The target is the bacterial quinol monooxygenase YgiN: MAQTSTAPVVRMAELEIDPAQLDAYTALLTEEIEASVRIEPGVLALNAVAVKGSPNQIRILEVYADQAAYEAHLKTPHFLKYKSGTAAMVRSLRLIETDPVMLCSKPGKGADACSPATR

The starting nanobody, numbered sequentially along its chain: QVQLVETGGGLVQPGGSLRLSCTASGFSVIDNVTNWVRQAPGKGLEWLSSIPGKEGITTYADSVKGRFTISRDNAKNTLYLQMNSLQPDDTAVYFCARLIQDDVQNFKMYWGQGTQVTVSS

Computed backbone of the complex, before any changes:
């Protein structure tokens, strides 16, 4: 079998959430992230944070194995539940395509902690 | 022309049941992710349930799971929401809604005019 060298798809999501609905949004986001990482081998990381002092300003770093993995993710029941459930809670969404400079995490034994951008 | 028309709202006592209907025109419910949402007085929209297109699993908000059931009649192009064990906190305008992917990463929600459900002794 030919060895694939497909680069990961990395996106940064910037969201402004209706403050009155922030708890409900966070519950749906948490459920979606947990299901995505557990079920989809092509979802490598979904890391969501809130800006300190502005808890309705959410930033999500999204890492997918390749374009096909990203496209499959958009069709999953857990993603569509999240989009349907949060559509009226999101005041703005900006999706930023990125080129990774360095992606590192502290995995369990036997896995690389860092992935360079070029493969 | 795309339209969503909700019916079946009304006044019901606590513990009661209602079935809401939503007739769609201008698009096919079997080809779209469709939803029920509600808006209680003085609050924002709350998503309740989704039914995906041809395949997939219905989903529910935790607040209504076990009490509400979404369903669809494809021949009538109609969605339903069966609501059981209704409580005063369920008082709201209920809308059916269509989720559309506008481009690669943008999704929009379109909803109807709504139907009022009032749960009161």
């Amino acid at each position: 079998m030919a060895q694939t060298s497909t680069a990961p798809v990395v996106r940064m999501a910037e969201l402004e959430i209706d403050p009155a609905q922030l708890d409900a949004y966070t519950a749906l986001l948490t459920e979606e992230i947990e299901a995505s990482v557990r079920i989809e081998p092509g979802v490598l990381a979904l890391n969501a944070v809130a800006v300190k002092g502005s808890p309705n300003q959410i930033r999500i770093l999204e890492v997918y194995a390749d374009q096909a993995a990203y496209e499959a993710h958009l069709k999953t029941p857990h993603f569509l539940k999240y989009k349907s459930g949060t559509a009226a809670m999101v005041r703005s969404l900006r999706l930023i395509e990125t080129d990774p400079v360095m992606l590192c995490s502290k995995p369990g034994k036997g896995a690389d902690a860092c992935s360079p951008a070029t493969r | 022309q795309v339209q969503l028309v909700e019916t079946g709202g009304g006044l019901v006592q606590p513990g009661g049941s209602l079935r809401l209907s939503c007739t769609a025109s201008g698009f096919s419910v079997i080809d779209n992710v469709t939803n029920w949402v509600r808006q209680a007085p003085g609050k924002g929209l709350e998503w309740l349930s989704s039914i995906p297109g041809k395949e997939g699993i219905t989903t529910y908000a935790d607040s209504v799971k076990g009490r509400f059931t979404i369903s669809r009649d494809n021949a009538k192009n109609t969605l339903y929401l069966q609501m059981n064990s209704l409580q005063p906190d369920d008082t709201a305008v209920y809308f059916c809604a269509r989720l559309i992917q506008d481009d690669v990463q943008n999704f929009k929600m379109y909803w109807g005019q709504g139907t009022q459900v009032t749960v009161s002794s």

All structures and binding effects here are computed predictions, and none has been measured.

## Trial 1: Val104Phe + Gln105Tyr

In the binder's CDR3, Val104 grazes target Tyr70 and Leu74, while Gln105 rests against target Leu95. Making both aromatic leaves the ranking about the same, so the starting design remains the current lead. Phe104 finds no steady partner and Tyr105 only brushes Leu95, suggesting that the extra bulk goes largely unused.

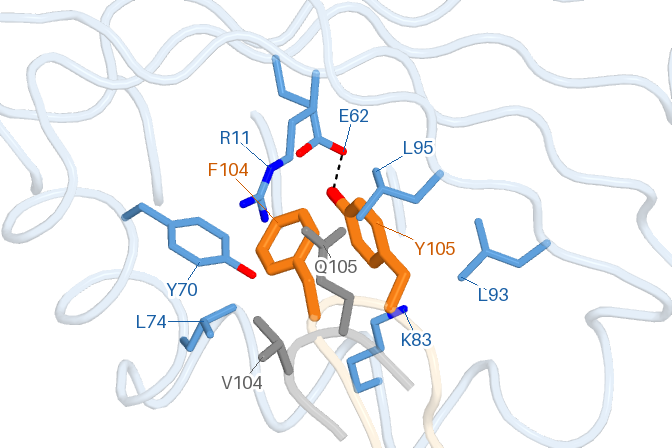
Val104Phe + Gln105Tyr, with old side chains gray, new ones orange, and target residues including Tyr70, Leu74 and Leu95 blue. Only one of the repeated predictions is pictured each time, with dashes for its possible hydrogen bonds; only those that persist from model to model count as bonds in the text.

## Trial 2: Met109Ile

Met109 in CDR3 lies against target Ser84 and Ala87. Swapping it for isoleucine brings a predicted loss. The model cannot place this variant reliably, so its contacts are unknown. Both residues are hydrophobic, which hints that methionine's reach or flexibility matters too.

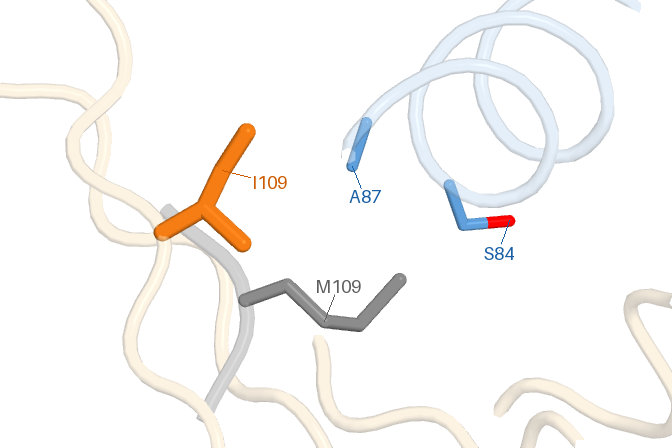
Met109Ile beside target Ser84 and Ala87.

## Trial 3: Asn35Asp

Asn35 in CDR1 hydrogen-bonds to target Ser84. With aspartate there, the nanobody is less likely to bind, by the model, and its position on the target becomes uncertain. Aspartate has nearly the same shape, so the probable cost is the added charge or the loss of the amide's hydrogen-bond donor.

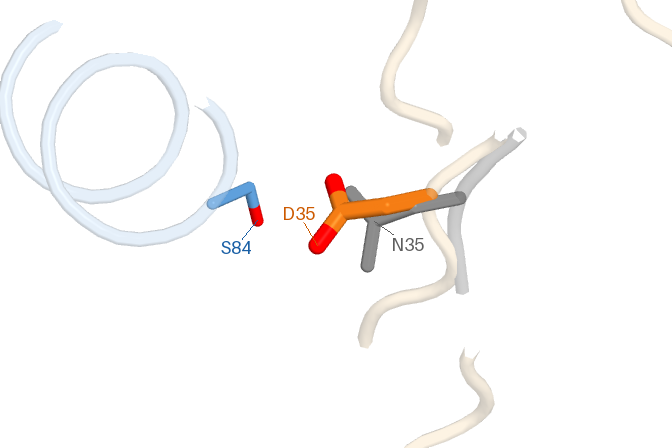
Asn35Asp, overlaid on the earlier design's pose, with target Ser84.

## Trial 4: Val104Tyr + Gln105Asp

Binder Val104, in light contact with target Tyr70 and Leu74, becomes tyrosine, and Gln105, against target Leu95, becomes aspartate. The pair ranks higher and becomes the current lead.

Asp105 sits against Tyr70 and hydrogen-bonds to it, while Tyr104 just reaches Leu95. Elsewhere, binder Ile57 gains contact with target Pro77. A carboxylate is a good acceptor for a tyrosine hydroxyl, which could explain the gain, but neither mutation is tested alone.

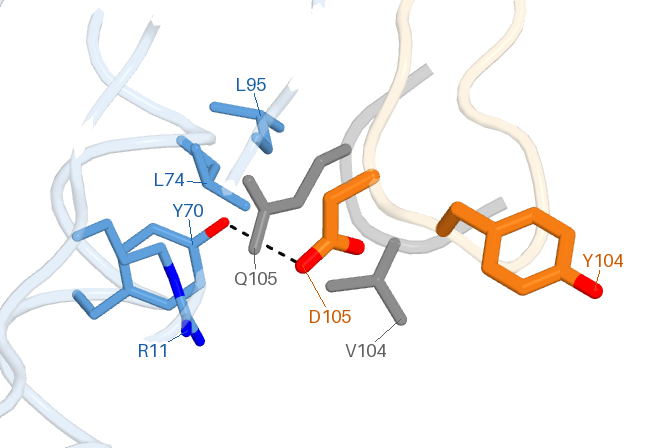
Val104Tyr + Gln105Asp with target Arg11, Tyr70, Leu74 and Leu95.

## Trial 5: Leu99Val + Asn106Arg

Both positions are in CDR3, where Leu99 leans on target Lys83 and Asn106 skims target Leu93 and Leu95. The result is a large predicted loss. No dependable bound structure emerges, so contacts cannot tell us whether the shorter side chain, the added charge or both are responsible.

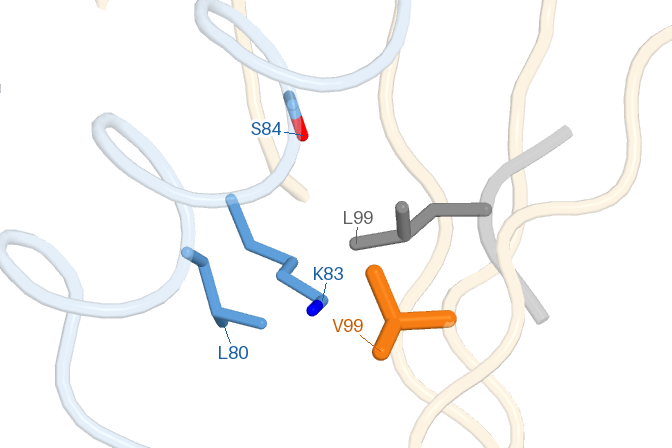
Leu99Val with target Leu80, Lys83 and Ser84.

## Trial 6: Pro52Met

Methionine replaces Pro52, a CDR2 residue with no consistent target contact. The modelled interaction gets much stronger, and this variant takes over as the current lead. Met52 settles against target Pro77 and Leu80. A long, flexible, nonpolar side chain probably covers hydrophobic helix surface that proline cannot reach, though freeing the loop's backbone may also help.

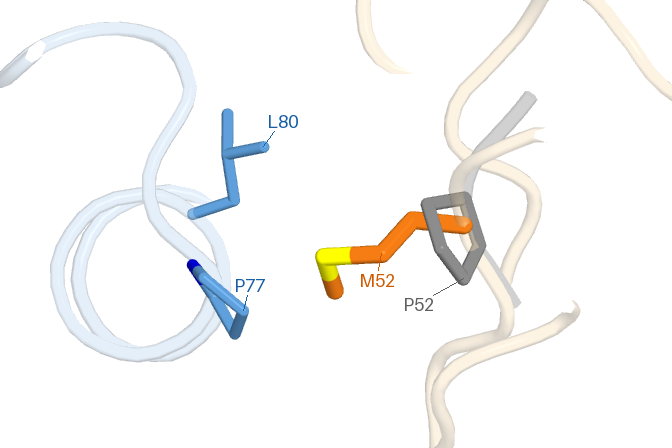
Pro52Met beside target Pro77 and Leu80.

## Trial 7: Ser50Asn

Ser50 in CDR2 hydrogen-bonds to target Ser84. Changing it to asparagine gives a predicted gain, and the mutation joins the current lead. Asn50 keeps the Ser84 bond and adds one to the backbone of target Leu80. The longer amide appears able to bridge partners that serine's hydroxyl cannot span.

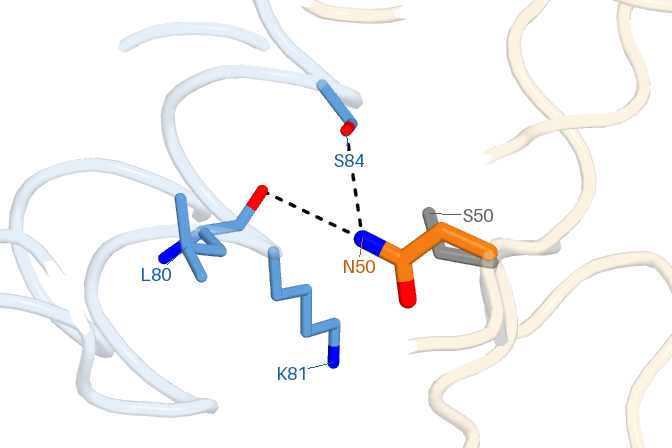
Ser50Asn with target Leu80, Lys81 and Ser84.

## Trial 8: Val33Ile + Asn106Arg

Val33 in CDR1 contacts target Leu80, and binder Asn106 lies at the edge of target Leu93 and Leu95. The double mutant ranks about level with the current lead and is not kept.

Both new residues retain those contacts, and binder Phe107 also picks up Leu80. Since Arg106 seems tolerated here, Leu99Val is the likelier cause of the loss in trial 5, although the backgrounds differ.

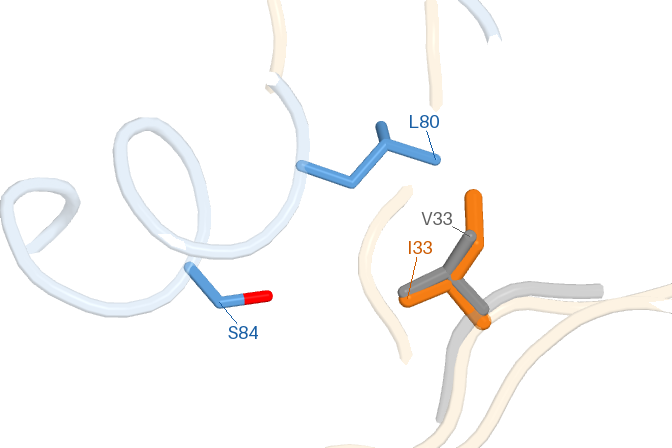
Val33Ile with target Leu80 and Ser84.

## Trial 9: Met109Asn

This mutation puts a short polar amide where binder Met109 meets target Ser84 and Ala87. The variant ranks far lower, and the model finds no convincing placement for it. Taken with the isoleucine result, this suggests that the site favors both length and nonpolar character, and asparagine supplies neither.

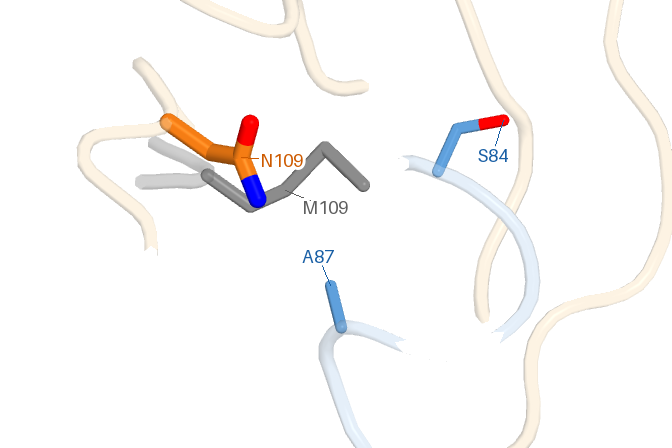
Met109Asn beside target Ser84 and Ala87.

## Trial 10: Phe107Ala

The ring of CDR3's Phe107 nestles among target Leu74, Phe79 and Lys83. When it is trimmed to alanine, the modelled interaction gets weaker.

Ala107 only grazes Lys83. Binder Asp105 gains a backbone hydrogen bond with Lys83 but loses its bond to target Tyr70 and its packing against Tyr70 and Leu74. The ring probably both fills this patch and positions the neighboring loop.

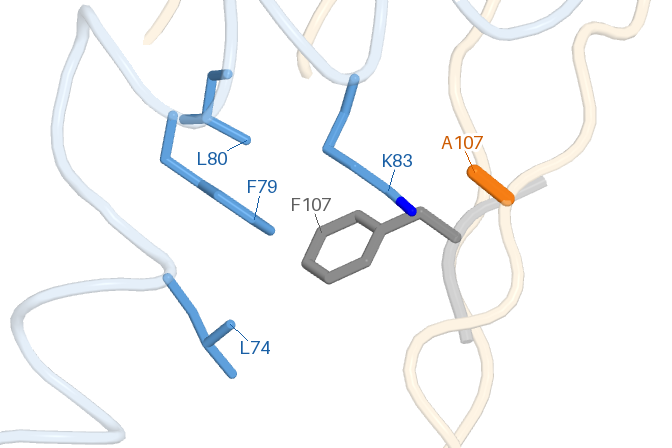
Phe107Ala with target Leu74, Phe79, Leu80 and Lys83.

## Trial 11: Asn35Pro

Proline takes the place of binder Asn35, a hydrogen-bond partner of target Ser84. By the model, this design is much less likely to bind. Pro35 still touches Ser84 but makes no hydrogen bond, and binder Thr59 loses contact with target Lys81. The missing amide fits the aspartate result too, and proline may additionally distort the backbone.

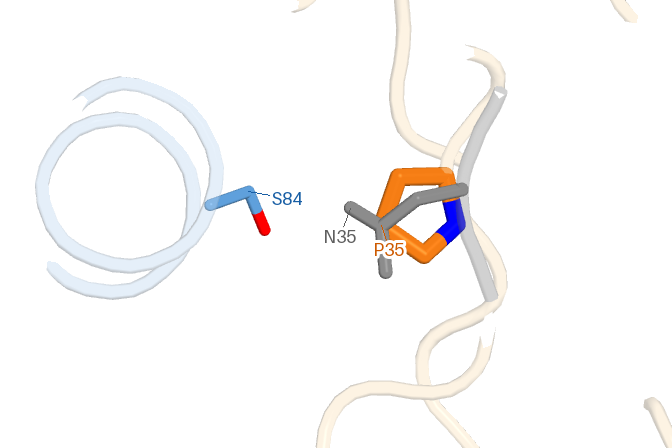
Asn35Pro next to target Ser84.

## Trial 12: Val33Ala

Binder Val33 rests on target Leu80, and alanine removes its branches. A large predicted loss follows, with no trustworthy bound arrangement to inspect. Given that isoleucine is tolerated in trial 8, the position probably needs enough hydrophobic bulk to reach Leu80.

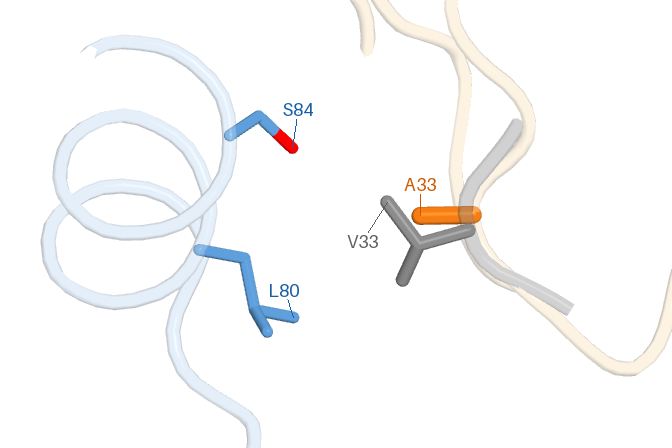
Val33Ala, overlaid on the earlier design's pose, with target Leu80 and Ser84.

## Trial 13: Asn50Gly

Binder Asn50 bridges target Ser84 and the backbone of Leu80. With glycine in its place, the design ranks lower. Gly50 makes no lasting target contact. Both glycine and serine trail asparagine, supporting the idea that the amide's hydrogen bonds are what this position contributes.

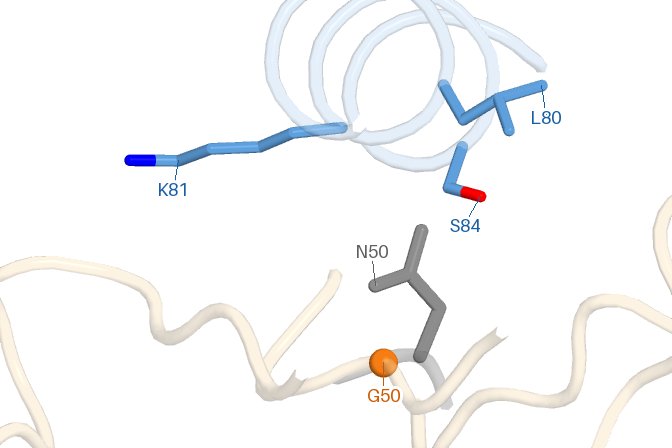
Asn50Gly with target Leu80, Lys81 and Ser84.

## Trial 14: Ile57Phe

Ile57 in CDR2, which lies against target Pro77, becomes phenylalanine. Predicted binding is essentially unchanged, and the current lead keeps isoleucine. Phe57 meets the same proline, so either nonpolar side chain seems adequate, with no evident reward for the larger one.

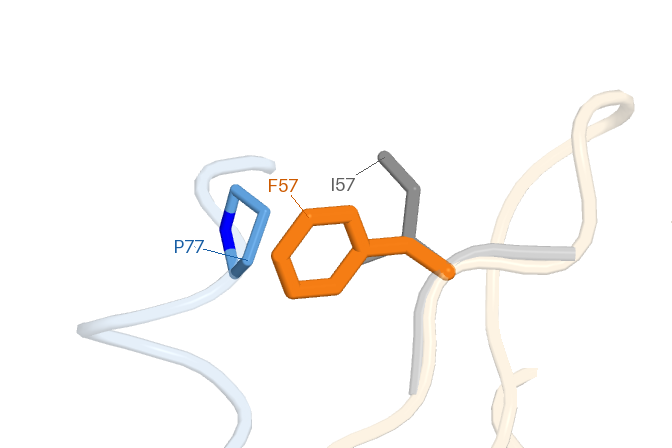
Ile57Phe next to target Pro77.

## Trial 15: Phe107Asp

Here a carboxylate replaces the binder's Phe107 ring, which contacts target Leu74, Phe79 and Lys83. The outcome is a predicted loss.

Asp107 stays against Lys83 and forms a salt bridge with it, but no longer reaches Leu74 or Phe79. As with alanine, binder Asp105 loses its hold on target Tyr70 and Leu74. The charge pair apparently cannot repay the lost hydrophobic packing and loop support.

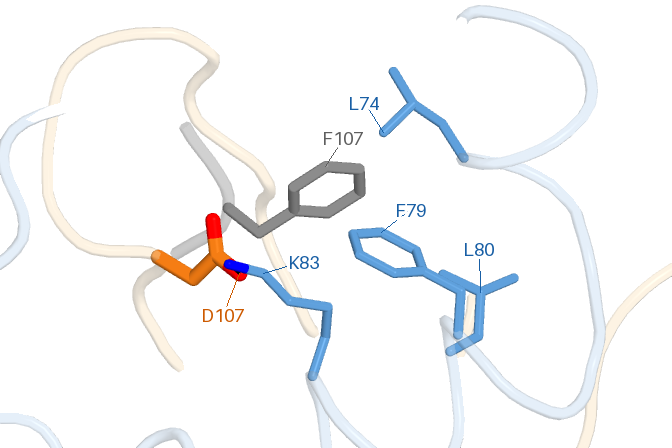
Phe107Asp with target Leu74, Phe79, Leu80 and Lys83.

## Trial 16: Leu99His

In the current lead, binder Leu99 makes only glancing contact with target Leu80, Lys83 and Ser84. With histidine there, the modelled interaction gets much weaker.

His99 presses against Lys83 and Ser84 and hydrogen-bonds to the serine, while binder Tyr60 gains a backbone hydrogen bond with target Lys81. However, binder Asn50 loses its bond to the Leu80 backbone, and binder Asp105 and Phe107 lose packing against target Tyr70 and Leu74, respectively. Accommodating the polar ring seems to disturb more valuable contacts nearby.

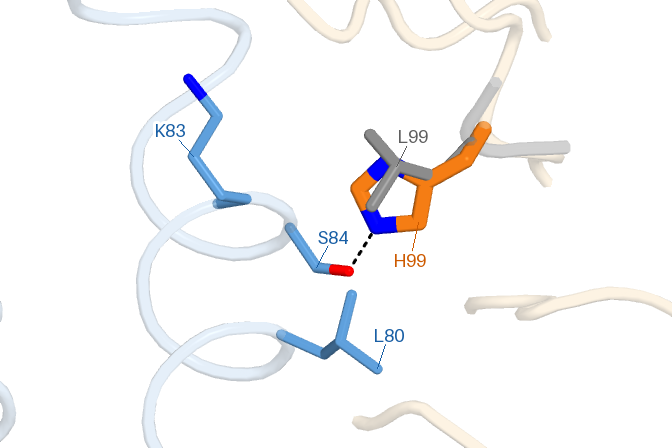
Leu99His with target Leu80, Lys83 and Ser84.

## Trial 17: Ile57Leu + Leu99Asp

Binder Ile57 sits on target Pro77, while Leu99 lightly borders target Leu80, Lys83 and Ser84. Mutating them together gives a design that ranks far lower.

Leu57 only skims Pro77, Asp99 hydrogen-bonds to Ser84, and the nanobody shifts. Its Phe107 picks up target Thr86, Ala87 and Val90, while its Asp105 leaves target Tyr70 and Leu74. A poorly accommodated charge at 99 would fit the other losses on replacing leucine, but Ile57Leu may contribute.

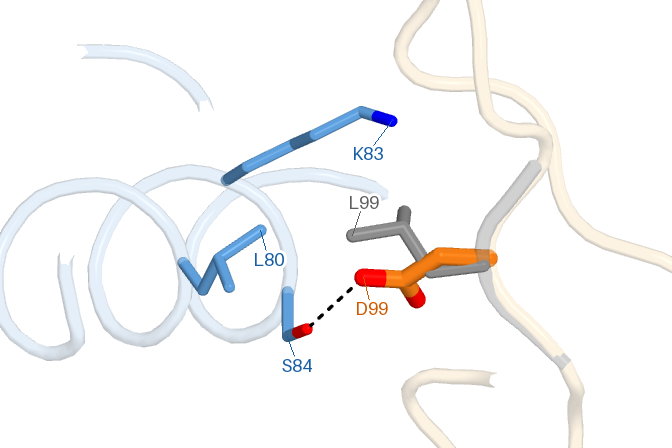
Leu99Asp with target Leu80, Lys83 and Ser84.

## Trial 18: Thr59Trp

Thr59 in CDR2 lies alongside target Lys81. Tryptophan there makes the nanobody much less likely to bind, by the model.

Trp59 keeps that contact and binder Phe107 gains target Leu80, but binder Trp47 loses Lys81, and binder Asn50 loses its bond to the Leu80 backbone. The large indole plausibly crowds its neighbors out of position.

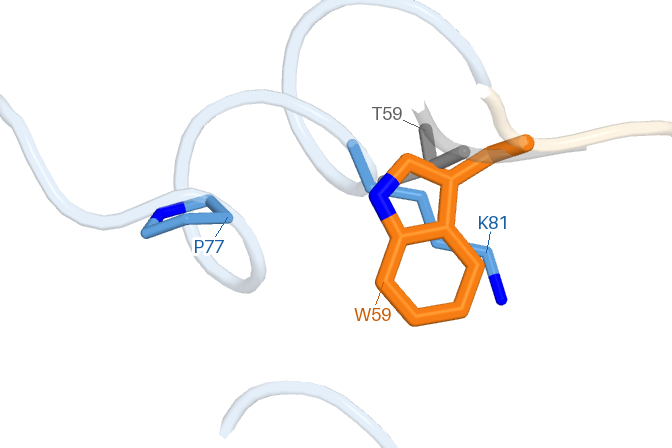
Thr59Trp with target Pro77 and Lys81.

## The final design

The best design overall carries Ser50Asn + Pro52Met + Val104Tyr + Gln105Asp. It ranks far higher than the start, and its interface is predicted with confidence.

Its sequence: QVQLVETGGGLVQPGGSLRLSCTASGFSVIDNVTNWVRQAPGKGLEWLSNIMGKEGITTYADSVKGRFTISRDNAKNTLYLQMNSLQPDDTAVYFCARLIQDDYDNFKMYWGQGTQVTVSS

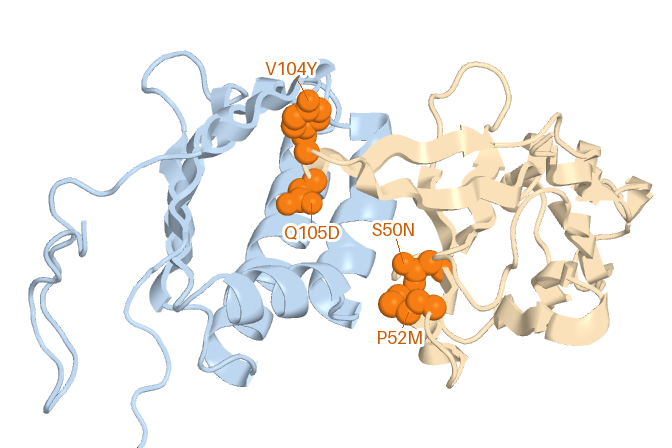
The whole final complex, with the target pale blue, the binder pale orange and side chains that differ from the start as orange spheres.

## What YgiN wants from a binder

The predictions favor nonpolar coverage of the target's helical surface from Pro77 to Ala88. On the binder, that means methionine at 52 spanning Pro77 and Leu80, at least valine's bulk at 33 against Leu80, and isoleucine or phenylalanine at 57 over Pro77. It also means a phenyl ring at 107 among target Leu74, Phe79 and Lys83, and a long, flexible methionine at 109 beside Ser84 and Ala87. Framework Leu45 meets target Ala88, and framework Trp47 covers Lys81, Ser84 and Gly85, though neither is varied here.

The favored polar groups have specific partners. Binder Asn35 and Asn50 offer neutral amides to target Ser84, with Asn50 also reaching the Leu80 backbone. Binder Asp105, introduced together with Tyr104, hydrogen-bonds to target Tyr70 and, in the final model, forms a salt bridge with target Arg11.

The predictions disfavor shortening the hydrophobic side chains at binder positions 33, 107 and 109, giving up the amides at 35 and 50, putting tryptophan's bulk at 59, or replacing Leu99, despite its light contacts. An added hydrogen bond or salt bridge is favored only when the surrounding packing survives.